Q: The target is a bacterial acylphosphatase: MDLKVRKHIYFYGRVQGVGFRYYAVQKAGQLGLAGWVRNRYDGSVEMEVEGAETDIDQMILFLQNRTYIWIEDMRVKSMSLEGEYGFYEREDE

The starting binder is a nanobody: QLQLVESGGGLVQAGGSMRLSCAASRNDDISQEGWHRQAPGKQRELVAKIGQGTTLYADSVKGRFTISRDNTKNTVYLQMNSLKVEDTAVYYCAALVVLSFRIYWGQGTQVTVSS

Predicted starting complex, target first:
Amino acid sequence: MDLKVRKHIYFYGRVQGVGFRYYAVQKAGQLGLAGWVRNRYDGSVEMEVEGAETDIDQMILFLQNRTYIWIEDMRVKSMSLEGEYGFYEREDE
Amino acid sequence: QLQLVESGGGLVQAGGSMRLSCAASRNDDISQEGWHRQAPGKQRELVAKIGQGTTLYADSVKGRFTISRDNTKNTVYLQMNSLKVEDTAVYYCAALVVLSFRIYWGQGTQVTVSS
């Protein structure tokens, strides 16, 4: 049985206007992750992501390795699986 | 938990060199490390990152600064050459521990470049 989790994550730092959501959608698609990503009014990026924990970790490392993105803090909650497919941008808060 | 301690800051003349060190209290979970800086009245900005087989530099420091890691000492260095007055800032070490979704920050070290 594959170890799947679903996380609700807030990313703080230089995360808006730097390609964060674009790169998240691209990398999540490559890794087969499901969920969504959006900007919030406070300048943070909000994400829900579901899949293998190691794949979620690889997406975060990929984002942190972008030239103009930098995550200064993350707030993470675990949540129940939803069994959805695909990873997309959601309308901003 | 994970503690980062910067050292090596101080006063230096323009054109000079300085090396910053960032010692980590443990090594096992660190996925990426980097240096950031904050000049008075400005937002904190990336200087350099190291990890996962890559190094990245801000455009303003390329060719002048080098980030490196000594895994045996759990220490990351920032070698700063050809220093300019605009490099004056508090320099912060940061480490990503991706398994815990945590980014740890040091307390900072002052670098002052005089003309």
């Amino acid at each position: 049985m594959d170890l799947k989790v679903r996380k609700h994550i807030y990313f703080y730092g230089r995360v808006q206007g730097v390609g964060f959501r674009y790169y998240a959608v691209q990398k999540a698609g490559q890794l087969g992750l499901a969920g969504w990503v959006r900007n919030r009014y406070d300048g943070s990026v909000e994400m829900e992501v579901e899949g293998a924990e190691t794949d979620i970790d690889q997406m975060i490392l990929f984002l942190q390795n972008r030239t103009y993105i930098w995550i200064e803090d993350m707030r993470v909650k675990s949540m129940s699986l939803e069994g959805e497919y695909g990873f997309y941008e959601r309308e901003d808060e | 938990q994970l503690q980062l301690v910067e050292s090596g800051g101080g006063l230096v003349q323009a054109g000079g060199s300085m090396r910053l060190s960032c010692a980590a209290s443990r090594n096992d979970d660190i996925s990426q490390e980097g240096w950031h800086r904050q000049a008075p009245g400005k937002q904190r900005e990336l200087v350099a990152k190291i990890g996962q087989g890559t190094t990245l530099y801000a455009d303003s420091v390329k060719g002048r600064f080098t980030i490196s890691r000594d895994n045996t000492k759990n220490t990351v260095y920032l070698q700063m050459n050809s220093l300019k007055v605009e490099d004056t800032a508090v320099y912060y070490c940061a480490a990503l521990v991706v398994l815990s979704f945590r980014i740890y920050w040091g307390q900072g070290t002052q670098v002052t470049v005089s003309s």

Where do they meet?

A: The site spans a target helix, from Asp57 to Asn65, the following loop around Trp70, and strand residues including Lys7, Glu72, Met74 and Val76. The binder's CDR3 lies against the helix and strands, CDR1 and CDR2 reach the helix and loop, and framework residues meet target Trp70 and Glu72. Numbering is sequential along each chain and follows no antibody scheme. All structures and outcomes here are computed predictions, and none comes from an assay.

Q: Call the best binder so far the parent. How does the edit p.Leu56Val in CDR2 compare with it?

A: This mutant ranks better and becomes the parent. Leucine rests against target Asn65, whereas the shorter valine meets Thr67 in the target loop. Binder Gln32 also gains a hydrogen bond to target Gln64, so the smaller side chain may let its neighbours settle more favorably.

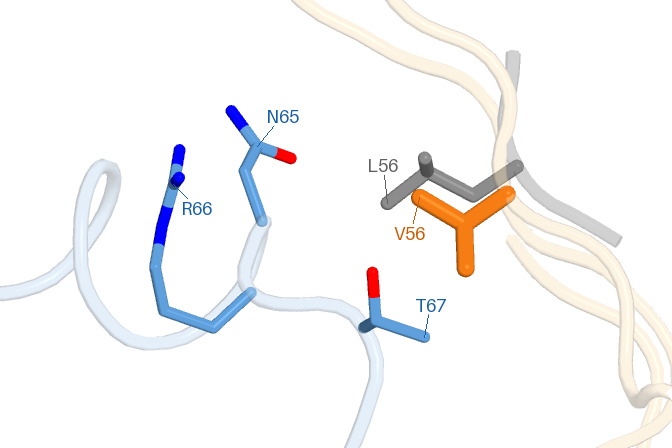
The edit p.Leu56Val is shown with the old side chain gray, the new one orange, and target Asn65, Arg66 and Thr67 blue. Dashes in these pictures mark polar contacts in a single prediction; only those that persist from model to model count as bonds in the text.

Q: What about p.Glu33Thr in CDR1 with p.Ser100Glu and p.Phe101Leu in CDR3?

A: The predicted effect is positive, and all three carry forward. Binder positions 33 and 100 make no lasting contact before or after. Leu101 keeps phenylalanine's contacts with target Lys7, Ile60, Met74 and Val76, a largely hydrophobic patch, but loses Ile56. Elsewhere, binder Lys49 gains contact with target Trp70, while binder Ser31 leaves target Leu61. No single edit can be credited.

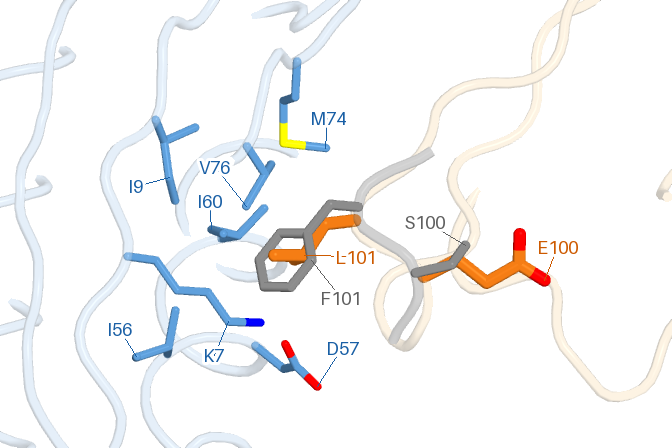
The edits p.Phe101Leu and p.Ser100Glu appear with target Lys7, Ile56, Ile60, Met74 and Val76.

Q: How does p.Ile103Tyr in CDR3 fare?

A: It scores far below the parent. Isoleucine lies along target Ile71, Glu72, Asp73 and Met74. Tyrosine keeps only Glu72 and adds a hydrogen bond to target Gln64, which apparently cannot make up for the lost fit along the strand.

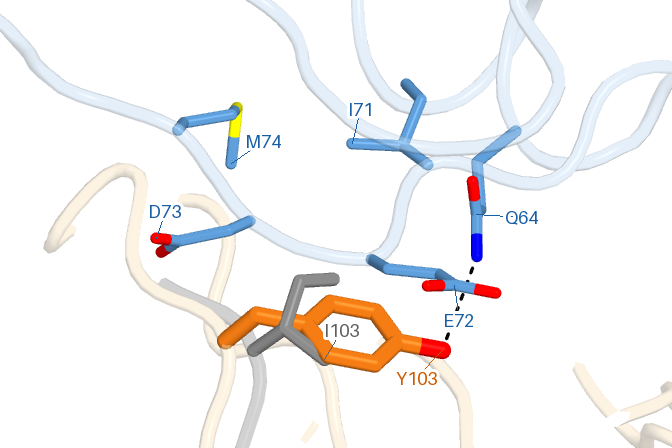
Target Gln64 and Ile71 through Met74 are drawn around p.Ile103Tyr.

Q: And p.Ile103His?

A: That also ranks far worse. The binder can no longer be placed reliably, so there are no new contacts to interpret. A flat, polar ring is probably a poor substitute for isoleucine's branched hydrocarbon against the target strand.

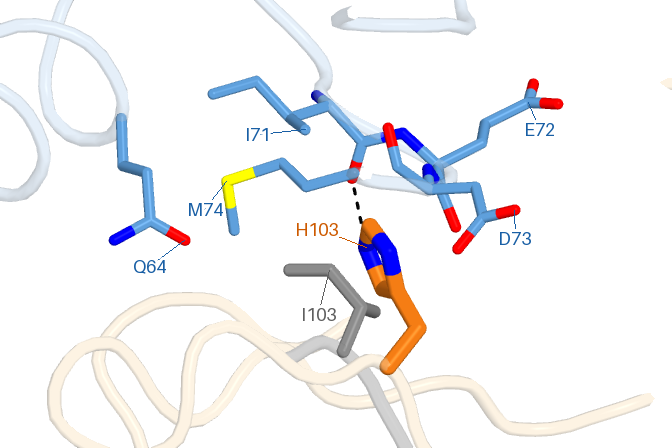
The edit p.Ile103His is shown beside target Gln64 and Ile71 through Met74.

Q: What happens with p.Gln32Trp in CDR1 plus p.Lys49His and p.Thr54Gln in CDR2?

A: They are predicted to impair binding severely, and no dependable complex emerges. In the parent, binder Lys49 hydrogen bonds to the backbone of target Gln64, Arg66 and Ile69. Binder Gln32 bonds to target Gln64 and Asn65, and binder Thr54 only grazes the latter. Disrupting that network is a plausible cause, though the edits cannot be separated.

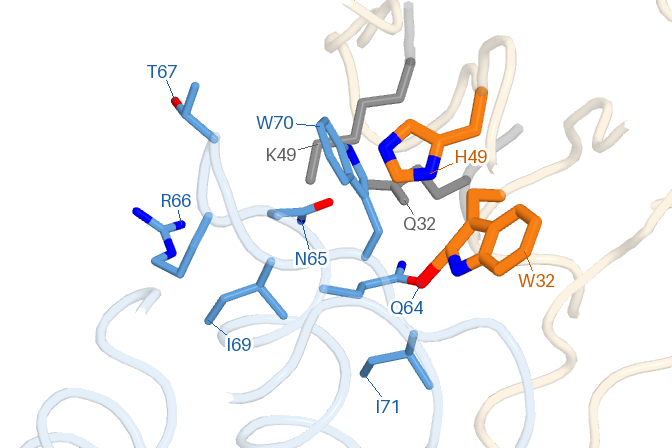
The edits p.Lys49His and p.Gln32Trp appear with target Gln64, Asn65, Arg66, Ile69 and Trp70.

Q: How about p.Ser31Phe, p.Lys49Trp and p.Leu101Val, one in each CDR?

A: This mutant ranks far worse, with no trustworthy placement. Binder Ser31 hardly reaches target Leu61, but Lys49 and Leu101 are closely engaged in the parent. Tryptophan cannot reproduce lysine's hydrogen bonds, and valine may fall short of the hydrophobic patch. Any of the three could contribute.

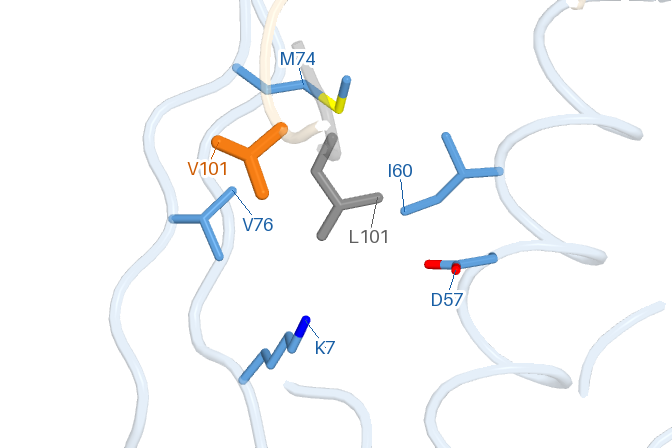
The edit p.Leu101Val, overlaid on the parent's pose, is shown with target Lys7, Ile60, Met74 and Val76.

Q: What do p.Leu96Trp, p.Leu99Lys and p.Ile103Lys do together in CDR3?

A: They are expected to hurt greatly, and the binder's position becomes uncertain. In the parent, Leu96 touches target Gln64, Leu99 brushes target Asp57, and Ile103 covers the strand. Added bulk or charge could spoil this packing, but the blame cannot be assigned.

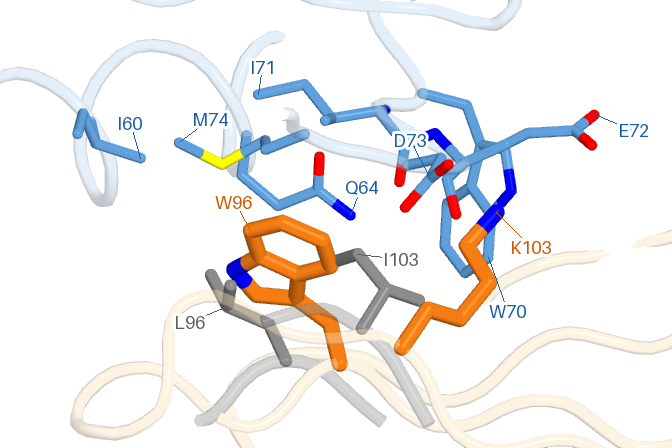
Target Gln64 and Trp70 through Met74 are drawn with p.Ile103Lys and p.Leu96Trp.

Q: What does p.Val98Ile in CDR3 do?

A: It scores about level with the parent, so valine stays. Both side chains sit against Asp57, Ile60 and Leu61 on the target helix. The extra carbon seems to be tolerated without reaching a new partner.

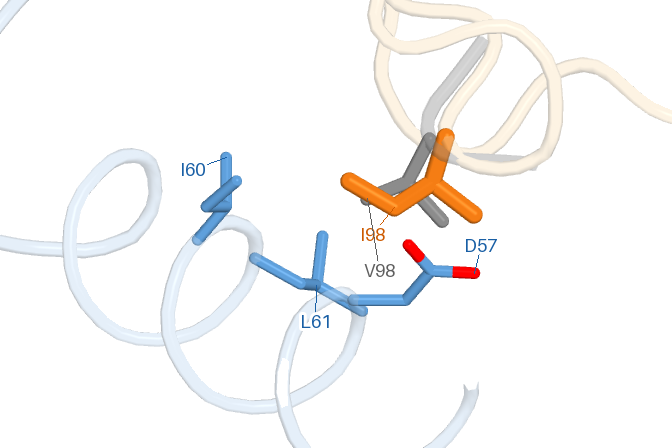
The edit p.Val98Ile is shown with target Asp57, Ile60 and Leu61.

Q: And p.Gln32His in CDR1?

A: It is predicted to improve binding, and this mutant becomes the parent. Histidine keeps the hydrogen bond to target Asn65 and lies against both Gln64 and Asn65, giving up glutamine's bond to the Gln64 backbone and its contact with Trp70. Binder Thr54 also gains a hydrogen bond to target Asn65. A compact ring that can both pack and bond may suit this end of the helix.

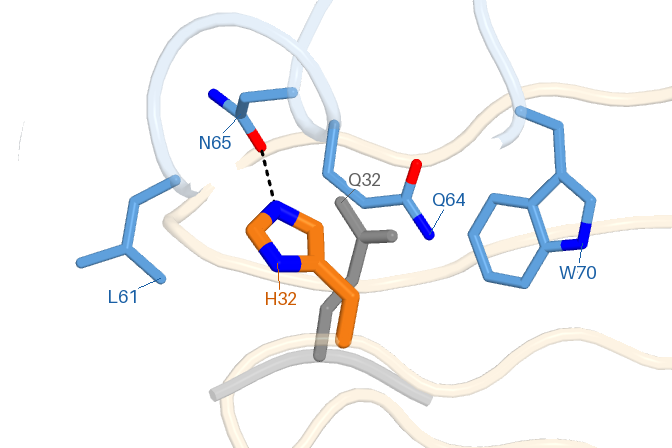
Target Leu61, Gln64, Asn65 and Trp70 are drawn around p.Gln32His.

Q: How does p.Ile103Thr compare with that parent?

A: The predicted effect is strongly negative. Threonine touches target Glu72 and hydrogen bonds to its backbone, but loses Ile71, Asp73 and Met74. Although binder Leu101 picks up target Met74, a new hydrogen bond again seems a poor trade for isoleucine's broad packing.

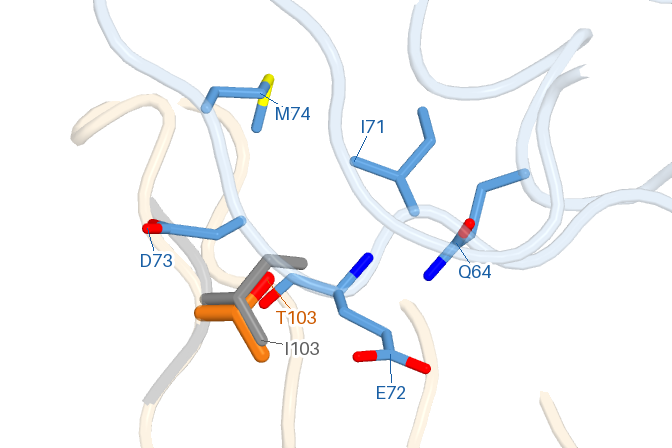
The edit p.Ile103Thr appears beside target Gln64 and Ile71 through Met74.

Q: What about p.Lys49Ile alone?

A: It scores far below the parent and yields no reliable arrangement. Lysine's long chain lies against target Trp70 and carries an amino group to the backbone carbonyls of target Gln64, Arg66 and Ile69. Isoleucine has neither the reach nor a side-chain donor, which probably explains the loss.

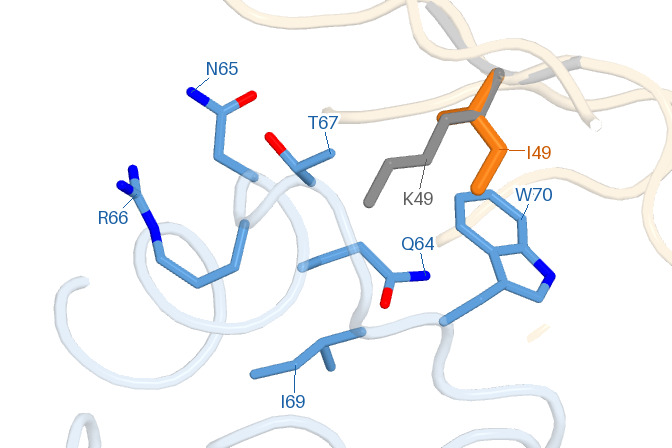
The edit p.Lys49Ile, overlaid on the parent's pose, is shown with target Gln64, Arg66, Ile69 and Trp70.

Q: What comes of p.Gln52Arg in CDR2?

A: The predicted effect is roughly neutral, and glutamine stays. Either residue leans on target Leu61, presumably through its hydrocarbon stem, and arginine's charge finds no steady partner.

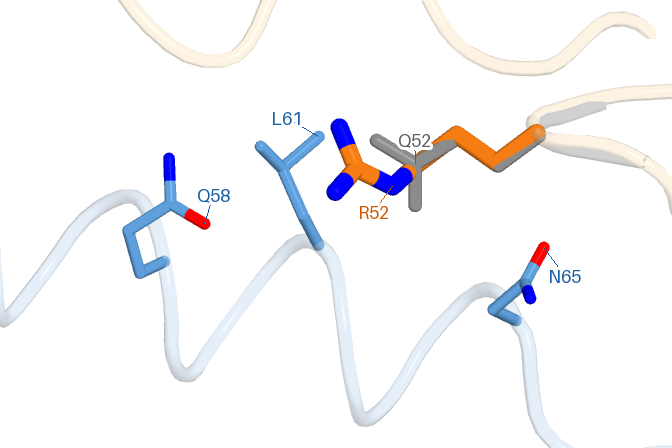
Target Gln58, Leu61 and Asn65 are drawn with p.Gln52Arg.

Q: And p.Gln52Ser combined with p.Ala94Met and p.Leu96Ser in CDR3?

A: That mutant ranks far worse. Binder position 52 trades contact with target Leu61 for a backbone hydrogen bond to target Asn65. Binder Met94 only skims target Gln64 and Ile71, as alanine does Trp70. Binder Ser96 retains little of leucine's contact with target Gln64. Thinner packing against the helix may be responsible, though no edit is isolated.

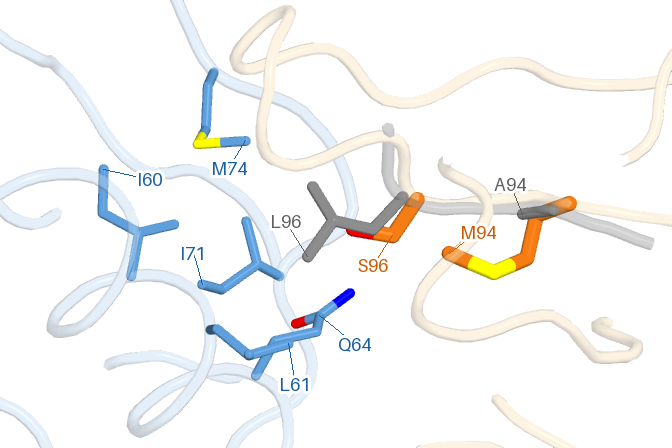
The edits p.Leu96Ser and p.Ala94Met appear with target Ile60, Leu61, Gln64, Ile71 and Met74.

Q: How does p.Leu101Ile fare?

A: It ranks about the same, so leucine remains. In this parent, Leu101 meets target Lys7, Ile60 and Val76. Isoleucine keeps those and adds target Met74, suggesting that the patch accepts either aliphatic shape.

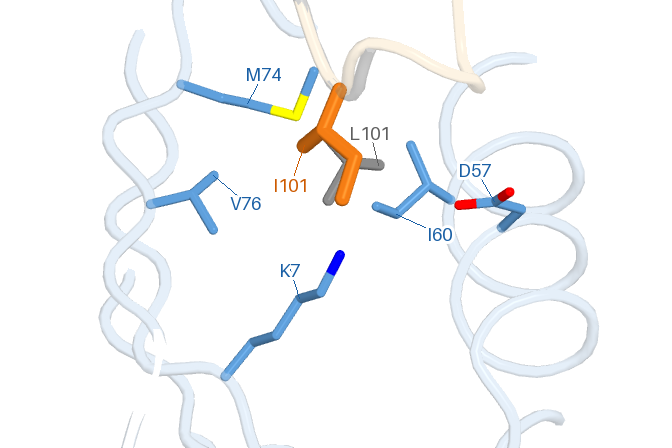
The edit p.Leu101Ile is shown with target Lys7, Ile60, Met74 and Val76.

Q: What about p.His32Val, p.Gln52Tyr and p.Val98Ile together?

A: They score below the parent. Binder Val32 still touches target Gln64 and Asn65 but lacks histidine's hydrogen bond. Binder Tyr52 keeps target Leu61 and adds a backbone hydrogen bond to Asn65, while binder Ile98 loses target Ile60. Since p.Val98Ile alone is neutral in an earlier parent, the other edits or the combination are likelier causes.

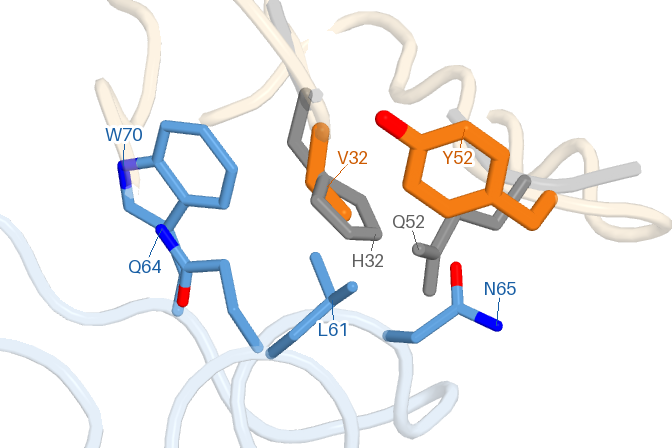
Target Leu61, Gln64, Asn65 and Trp70 are drawn with p.His32Val and p.Gln52Tyr.

Q: And p.Thr33Ile, p.Lys49Tyr and p.Leu96Thr?

A: They are predicted to impair binding sharply, leaving no credible model of the complex. In the parent, Thr33 scarcely meets target Trp70, and Leu96 rests on target Gln64. Losing the hydrogen bonds of binder Lys49 could be enough, judging by p.Lys49Ile, but the other edits may add to the damage.

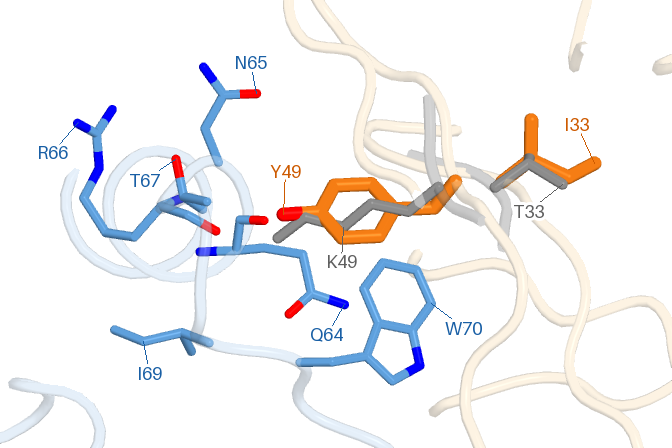
The edits p.Lys49Tyr and p.Thr33Ile, overlaid on the parent's pose, appear with target Gln64, Arg66, Ile69 and Trp70.

Q: Which design ranks best overall?

A: The one carrying p.Gln32His, p.Glu33Thr, p.Leu56Val, p.Ser100Glu and p.Phe101Leu. It ranks far better than the start, and its interface is predicted with confidence. Its sequence is: QLQLVESGGGLVQAGGSMRLSCAASRNDDISHTGWHRQAPGKQRELVAKIGQGTTVYADSVKGRFTISRDNTKNTVYLQMNSLKVEDTAVYYCAALVVLELRIYWGQGTQVTVSS

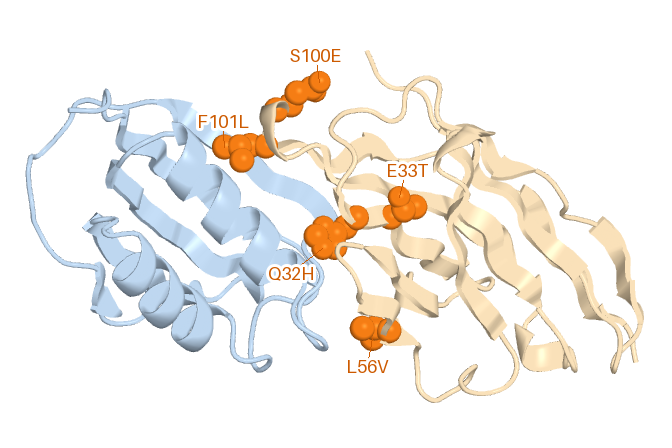
The whole final complex shows the target pale blue, the binder pale orange, and side chains that differ from the start as orange spheres.

Q: What does this target want from a binder?

A: The predictions favor two anchors: lysine at binder position 49, bonding to the target backbone where helix turns into loop, and isoleucine at 103, lying along target Ile71 through Met74. Every mutant replacing either ranks far worse.

Around them, they favor histidine at 32, bonding to target Asn65, valine at 56 beside target Thr67, and leucine or isoleucine at 101 on the hydrophobic patch. Along the helix, binder position 98 accepts valine or isoleucine, and 52 accepts glutamine or arginine. Binder Leu96 seems worth keeping, though it changes only alongside other edits. In the framework, His36 and Leu46 meet target Trp70, and Trp105 bonds to the backbone of target Glu72, but no mutant tests them.

The predictions argue against giving up the amino group at 49, putting a ring or polar side chain at 103, or sacrificing broad packing for an isolated hydrogen bond.